A nanobody against a HicB family antitoxin

A leucine in a loop of the target lies amid the site considered here, with acidic side chains nearby and a helix bearing small hydrophobic residues alongside. The target is a type II toxin-antitoxin system HicB family antitoxin from Thioalkalivibrio, possibly just one domain of it, and the binder is a nanobody.

Target sequence: MRYMSYGVRLSRDEAGRYLVTCRDVPEALTDGESQEEALREMGDALRVALAGYVTEGRPIPTPSLTRDGETIVEVDVD

Starting nanobody: QVQLVESGGGLVQAGGSLRLSCAASGSIFSIKSRGWYRQAPGKQRELVAAIVRNFTKIYADSVKGRFTLSRDNAKNTVYLQMNSLKPEDTAVYYCNVELEGNYWGQGTQVTVSS

Predicted structure:
């Protein structure tokens, strides 16, 4: 198994949900009712988005160094 | 399968406006997000604006206050109103729908001349 680790940002939206974004993989965009759910949803969103990079023949984005306020999400890319 | 058709791109002078449209066909149940991304030559594709589920709109910092995302669910269409355009906005704009995978339109060129 091969894992990639991406920094993601959680923020609260107007409805009180947790929005999750990833600056290295902007196609991975989701939300959740809780931080734990949002991070699980982001793991799936990242997996799906990265599969798209492979299908398109694009190199999988290299994870950037995390910034303050970001959380690490590990993604199985196999 | 989902198909996305973009329209509305073109050449415009700085300070001008354009409105992009993206009509979706096919079954779009349980949408995670839909919106617009852009890619300038030699740069990575970046998010411009998206609606997450059917609630939250998000905008790239560089377009906040200038671009407005809207939708017409009856027509299965999202719109991007782009005002106060700058040369930096020059890119190919891609419509996106996120479901069980990411679906993309063909891209429409937006060119902003100074």
């Amino acid at each position: 198994m091969r894992y990639m680790s991406y920094g993601v940002r959680l923020s609260r939206d107007e409805a009180g949900r947790y929005l999750v974004t990833c600056r290295d993989v902007p196609e991975a965009l989701t939300d959740g009712e809780s931080q734990e759910e949002a991070l699980r949803e982001m793991g799936d969103a990242l997996r799906v988005a990265l599969a798209g990079y492979v299908t398109e023949g694009r190199p999988i984005p290299t994870p950037s160094l995390t910034r303050d306020g970001e959380t690490i999400v590990e993604v199985d890319v196999d | 399968q989902v198909q996305l058709v973009e329209s509305g791109g073109g050449l415009v002078q700085a300070g001008g406006s354009l409105r992009l449209s993206c009509a979706a066909s096919g079954s779009i149940f349980s949408i995670k997000s839909r919106g617009w991304y852009r890619q300038a030559p030699g740069k990575q594709r970046e998010l411009v604006a998206a609606i997450v589920r059917n609630f939250t709109k998000i905008y790239a910092d560089s377009v906040k206050g200038r671009f407005t995302l809207s939708r017409d669910n009856a027509k299965n269409t999202v719109y991007l109103q782009m005002n106060s355009l700058k040369p930096e906005d020059t890119a190919v704009y891609y419509c996106n729908v996120e479901l069980e995978g990411n679906y993309w339109g063909q891209g429409t060129q937006v060119t902003v001349s100074s």

Numbering is sequential along each chain, not by an antibody scheme. All structures and binding changes here are a computational model's predictions rather than observations.

The leucine is the target's Leu29, and at the start the binder's Ser33 and Val52 rest against it. The binder's Lys32 and Arg53 pair with the target's Glu41 and Asp31, respectively, while framework Tyr37 and Trp104 lie against the target's Glu27. Each step makes one substitution in the best design so far, the incumbent, and is compared with it. Substituted residues always belong to the binder, and their contact partners to the target.

The first step, Ser33→Ile in CDR1, ranks far worse. Serine sits against Leu29, and a hydrophobic replacement might seem a natural partner for a leucine, but the model finds no reliable pose for the variant. The likely reading is that a branched side chain needs more room than this spot offers.

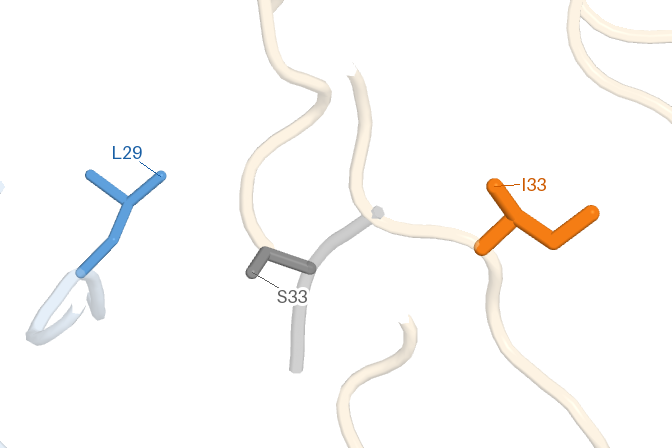
Ser33→Ile laid onto the earlier design's pose beside Leu29, with the old side chain gray, the new one orange and the target's residues blue. Only one of the repeated predictions is pictured each time, with dashes for its possible hydrogen bonds; the text follows the consensus of the predictions, so the two can differ.

Glu98→Asn in CDR3 is predicted to bind better. Glutamate only grazes Glu27, Leu29 and Ala45, whereas asparagine hydrogen-bonds to the backbone of Glu27 and Ala45 and packs against Ala45. A neutral amide can donate hydrogen bonds, and it probably also suits an acidic neighborhood better. The binder's Lys32 gains contact with the target's Thr30, Asp44 and Ala45, though framework Arg45 loses its salt bridge to the target's Glu56. Asn98 joins the incumbent.

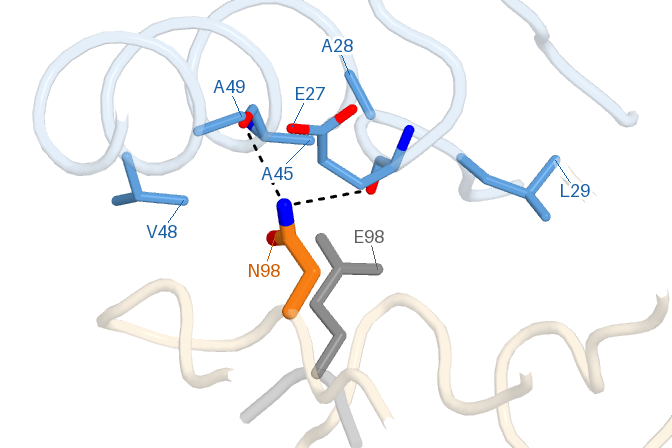
Glu98→Asn with the target's Glu27, Leu29 and Ala45.

Asn98→Arg ranks about the same. Arginine stays against Ala45 but trades asparagine's hydrogen bonds for bonding to the backbone of Leu29, and the binder's Lys32 gives up its new packing. Gains and losses appear to cancel, and asparagine stays.

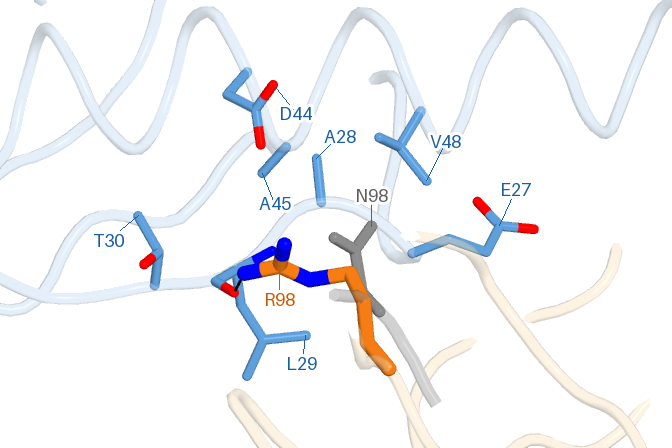
Asn98→Arg with the target's Glu27, Leu29, Thr30 and Ala45.

With Thr56→Ile in CDR2, the design is less likely to bind, by the model. Threonine both touches and hydrogen-bonds to Asp13, on a strand, while isoleucine can only touch it. The binder's Arg53 also loses packing against the target's Glu41. A purely hydrophobic group is plausibly a poor neighbor for a carboxylate.

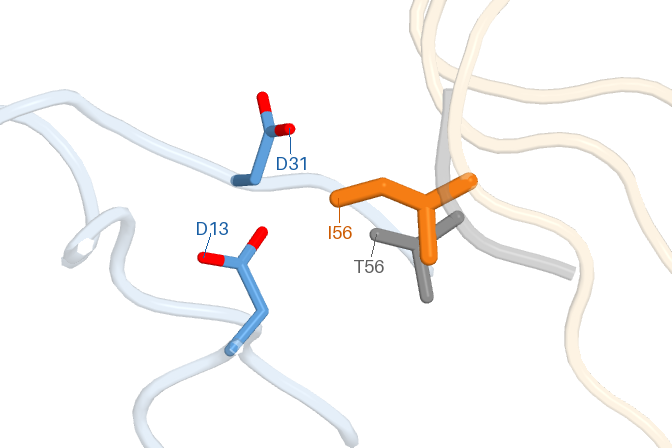
Thr56→Ile with the target's Asp13 and Asp31.

Leu99→Met in CDR3 brings a large predicted gain. Leucine merely brushes Asp44 and Val48, methionine brushes only Val48, and the binder's Thr56 even loses its hydrogen bond to Asp13. The contacts do not explain this result. The flexible, unbranched side chain may help the loop settle, but that is conjecture. The incumbent now carries Asn98 + Met99.

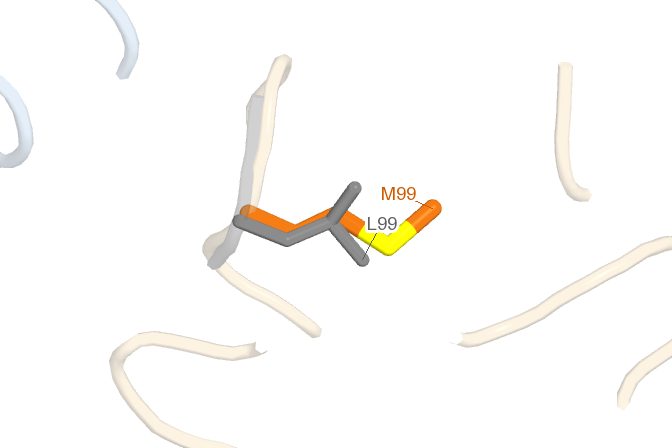
Leu99→Met, with no target residue close enough to be drawn.

Gly101→Leu, further along CDR3, ranks worse. Both residues make only glancing contact with Val48, so the added bulk finds nothing new to hold. Any cost presumably lies within the loop, since the contacts do not reveal one.

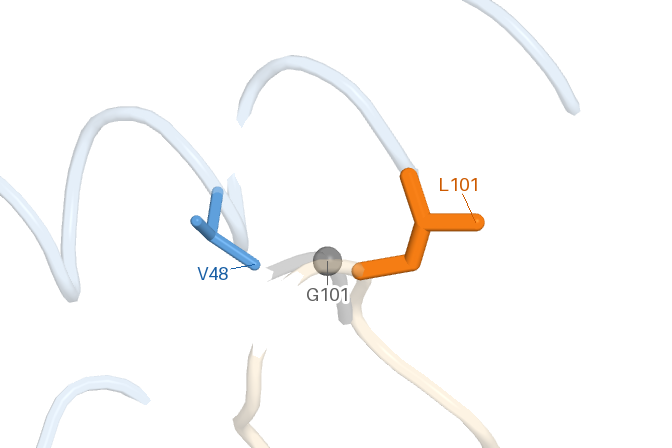
Gly101→Leu near the target's Val48.

For Gly101→Ala the prediction is essentially unchanged. Alanine skims Val48 just as glycine does. Together with the leucine result, this suggests that the position tolerates a methyl group more readily than a large side chain. Glycine is kept.

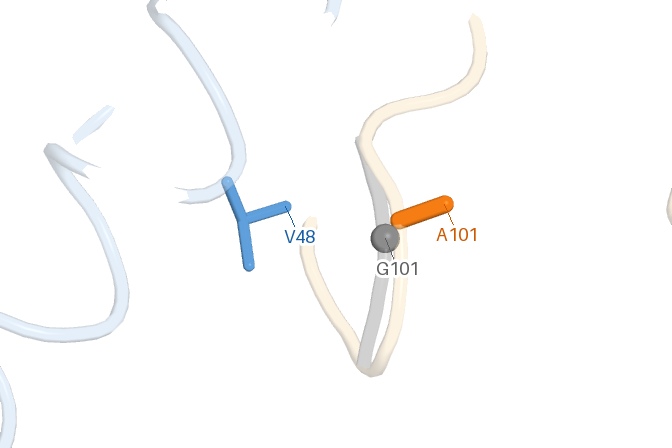
Gly101→Ala near the target's Val48.

Val52→Tyr in CDR2 is predicted to bind far worse. Valine nestles against Leu29, Thr30 and Asp31, where the target's loop runs into a strand. With tyrosine the model cannot place the nanobody with confidence, probably because the ring overfills a space suited to a compact side chain.

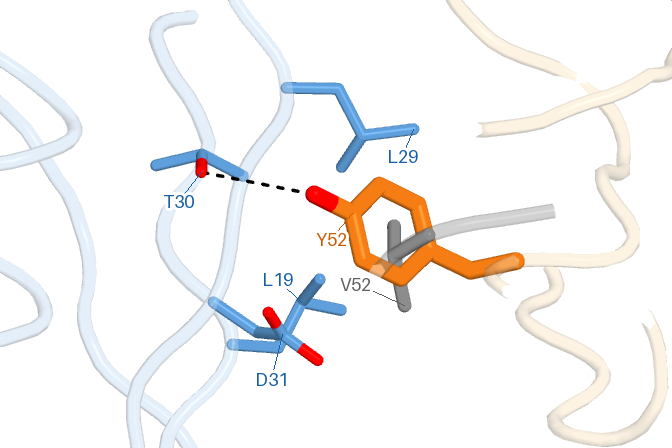
Val52→Tyr with the target's Leu19, Leu29, Thr30 and Asp31.

Ser33→Arg gives a large predicted loss. In this incumbent, serine both packs against Leu29 and hydrogen-bonds to its backbone, while the arginine variant has no dependable pose. A hydrophobic replacement and a charged one have now fared alike, which points to size as the common problem.

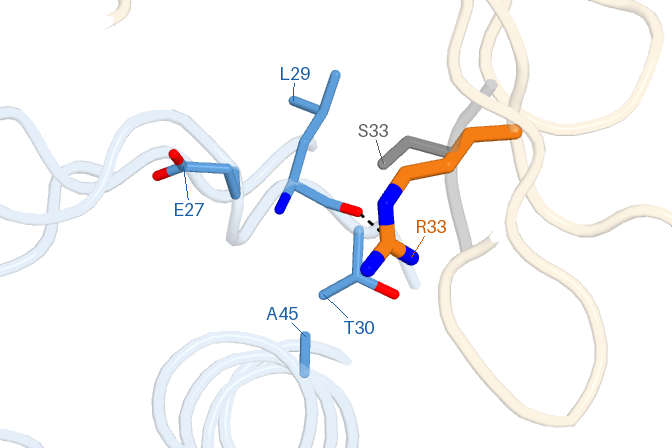
Ser33→Arg with the target's Glu27, Leu29, Thr30 and Ala45.

Asn102→Tyr in CDR3 makes the design much less likely to bind, by the model. Asparagine lies against Val48 and Ala49 on the helix, and tyrosine keeps these while also reaching Glu27 and the target's Gly52. Elsewhere, the binder's Leu47 leaves Leu29, and its Arg53 swaps a backbone hydrogen bond to Asp31 for a salt bridge. The ring may shift the whole fit, so touching more of the target need not help.

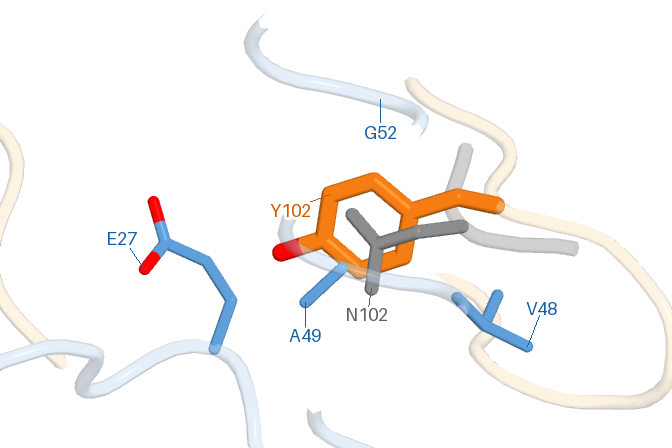
Asn102→Tyr with the target's Glu27, Val48, Ala49 and Gly52.

Ala50→Phe in CDR2 ranks far below the incumbent. Alanine is only just in reach of Leu29, which could suggest a gap to fill, yet phenylalanine leaves the model without a convincing pose. Whatever space exists seems too small for a ring.

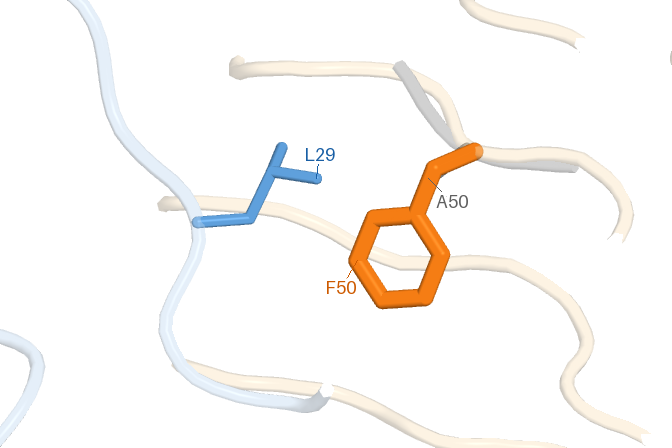
Ala50→Phe beside the target's Leu29.

Asn98→Thr is a large predicted loss. Threonine barely reaches Glu27, so the hydrogen bonds to the backbone of Glu27 and Ala45 disappear, along with the packing on Ala45. The binder's Ser33 also loses its bond to Leu29, and new polar contacts from CDR2 do not compensate. Threonine is polar too, but apparently too short to bridge the target's loop and helix.

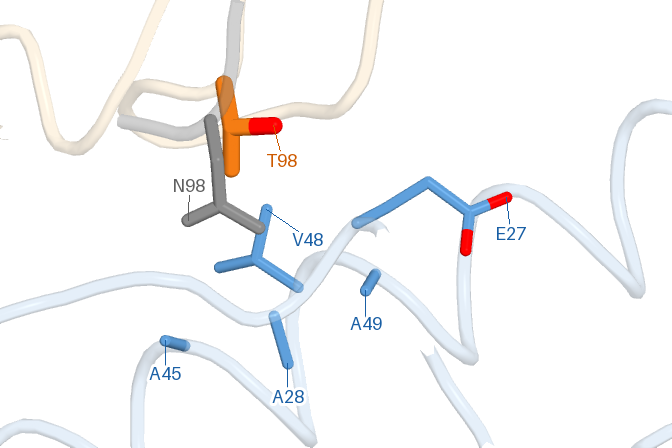
Asn98→Thr with the target's Glu27, Ala45 and Val48.

Asn98→Arg, now tried alongside Met99, is predicted to bind far worse. Arginine hydrogen-bonds to Thr30 and the backbone of Leu29 in place of asparagine's partners. The binder's Lys32 loses its packing on Asp44 and Ala45 and a salt bridge it now has to Asp44, perhaps because the two long, positive side chains compete for space. A substitution that is neutral in one background can be costly in another.

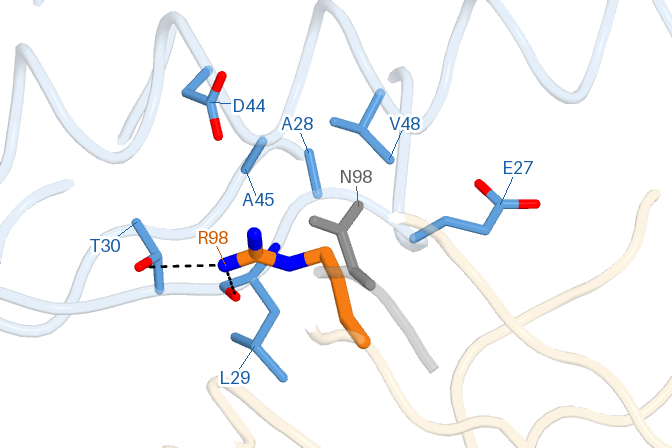
Asn98→Arg in the Met99 background, with the target's Leu29, Thr30, Asp44 and Ala45.

Asn96→His, at the base of CDR3, ranks worse. Histidine packs against Glu27, which asparagine hardly meets, and the binder's Thr56, Ile58 and Asn102 also pick up contacts. These additions do not account for the predicted loss.

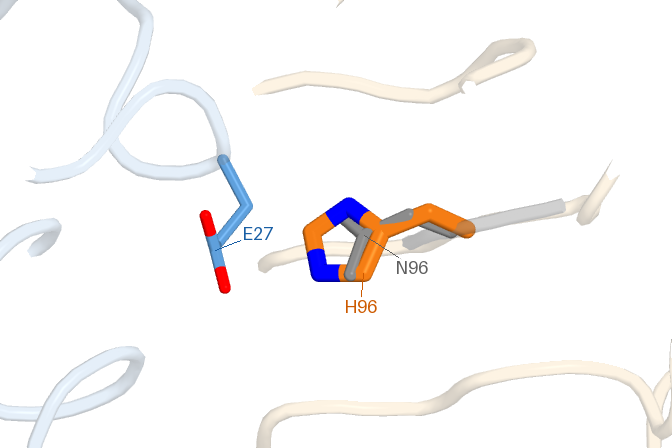
Asn96→His beside the target's Glu27.

Ile58→Phe in CDR2 is much less likely to bind, by the model. Either side chain packs against Leu19, on a strand, but with the ring present the binder's Ser33 loses its hydrogen bond to Leu29, and its Arg53 loses a backbone hydrogen bond to Asp31. Polar contacts form elsewhere, yet the extra bulk seems to disturb the central fit.

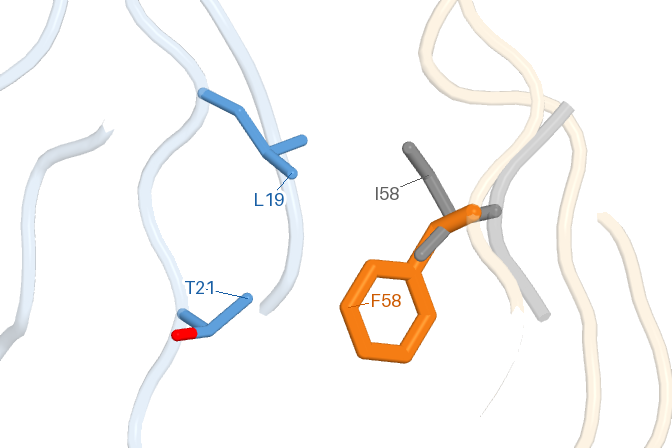
Ile58→Phe with the target's Leu19 and Thr21.

Lys32→Arg in CDR1 yields a predicted gain. Like lysine, arginine packs against Thr30, Asp44 and Ala45 and forms salt bridges with Glu41 and Asp44. Its broad guanidinium group may engage these helix carboxylates more favorably. The binder's Arg53 also rearranges, gaining a hydrogen bond to Thr30 and a salt bridge to Asp31 while losing one to Glu37, and its Thr56 bonds to Asp13 again. The incumbent becomes Arg32 + Asn98 + Met99.

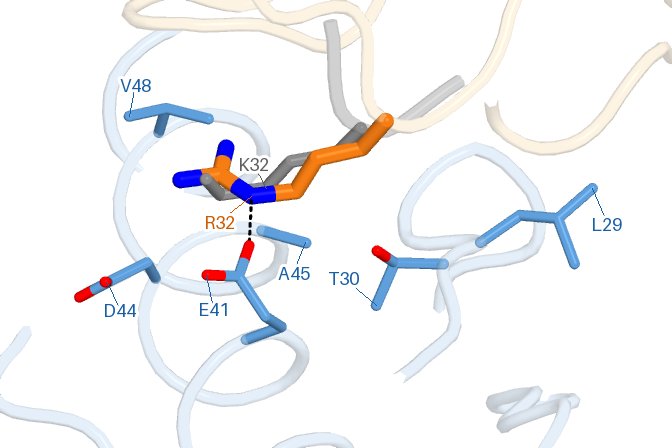
Lys32→Arg with the target's Thr30, Glu41, Asp44 and Ala45.

Arg32→Ile is predicted to bind far worse. Isoleucine retains only the contact with Ala45, giving up the salt bridges and the packing on Thr30 and Asp44. The binder's Ser33 and Asn98 also lose their hydrogen bonds to the target's loop. A short, uncharged side chain evidently cannot stand in for a long, positive one here.

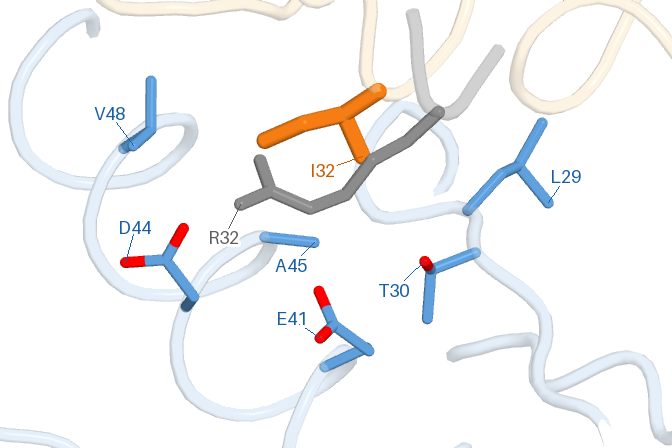
Arg32→Ile with the target's Thr30, Glu41, Asp44 and Ala45.

Arg53→Asn in CDR2 ranks far worse. Arginine hydrogen-bonds to Thr30 and the backbone of Asp31 and forms salt bridges with Asp31 and Glu41, whereas asparagine only touches and hydrogen-bonds to Asp31. The substitution removes a positive charge from beside the target's Arg17, but that relief seems small against the lost pairing with the acids.

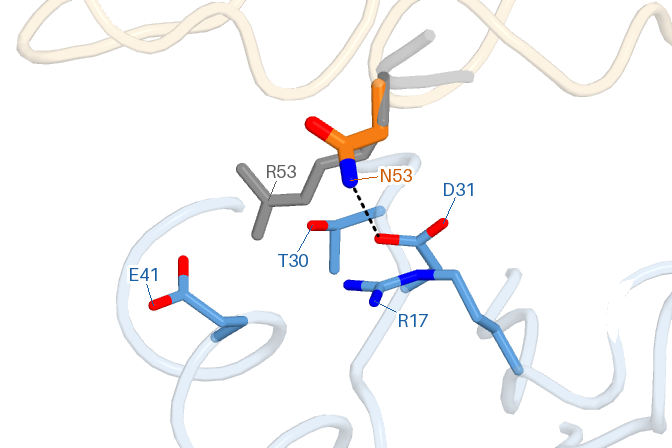
Arg53→Asn with the target's Arg17, Thr30, Asp31 and Glu41.

Arg32→Tyr comes out as a predicted loss. Tyrosine preserves the packing against Thr30, Asp44 and Ala45 but cannot form salt bridges, and the binder's Ser33, Arg53 and Asn98 each lose hydrogen bonding to the target's backbone. The drop is smaller than with isoleucine, suggesting that reach and charge both contribute.

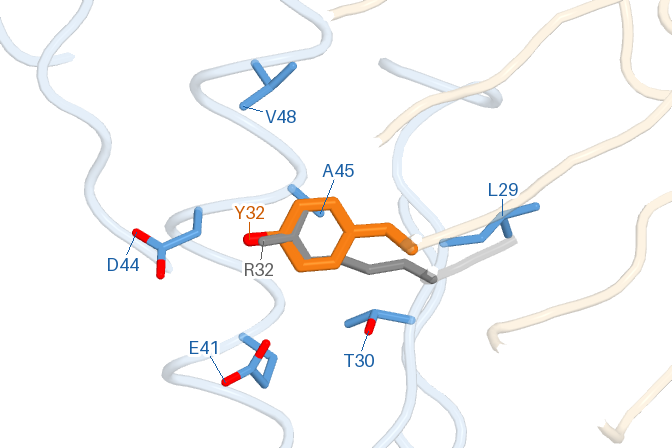
Arg32→Tyr with the target's Thr30, Glu41, Asp44 and Ala45.

The best design overall carries Lys32→Arg + Glu98→Asn + Leu99→Met. It ranks far better than the start, and the model is confident in its interface.

Final nanobody: QVQLVESGGGLVQAGGSLRLSCAASGSIFSIRSRGWYRQAPGKQRELVAAIVRNFTKIYADSVKGRFTLSRDNAKNTVYLQMNSLKPEDTAVYYCNVNMEGNYWGQGTQVTVSS

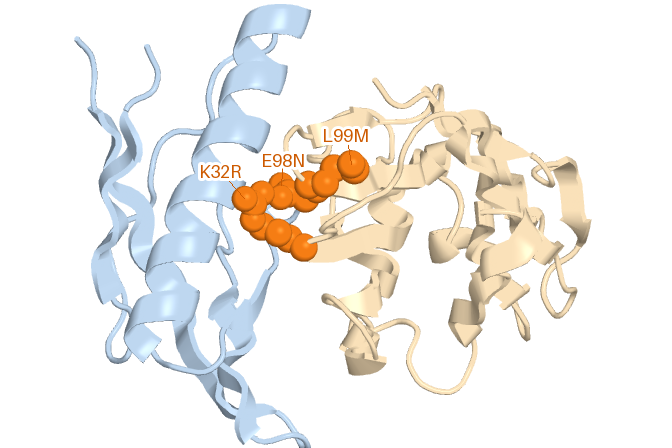
The whole final complex, with the target pale blue, the binder pale orange and the side chains that differ from the start as orange spheres.

The predictions favor long, positive side chains facing this target's acids: arginine at binder position 32 for Glu41 and Asp44, and at 53 for Asp31 and Glu41. They favor asparagine at 98, linking the backbone of the target's loop to that of its helix, and methionine at 99, for reasons the contacts leave open. Around the target's Leu29 they favor a small, close fit from the binder's Ser33, Ala50 and Val52. At the edges, the binder's Thr56 suits Asp13, its Ile58 suits Leu19, and its Asn102 suits Val48 and Ala49. Framework Tyr37 and Trp104 also meet the target's loop, but remain untested.

What the predictions disfavor is added bulk near the target's Leu29, rings at binder positions 58, 96 and 102, leucine at 101, isoleucine at 56, and the loss of positive charge at 32 or 53. Extra contact alone is a poor guide here, and the preferred binder is one that pairs the target's acids while staying close enough to hydrogen-bond to its backbone.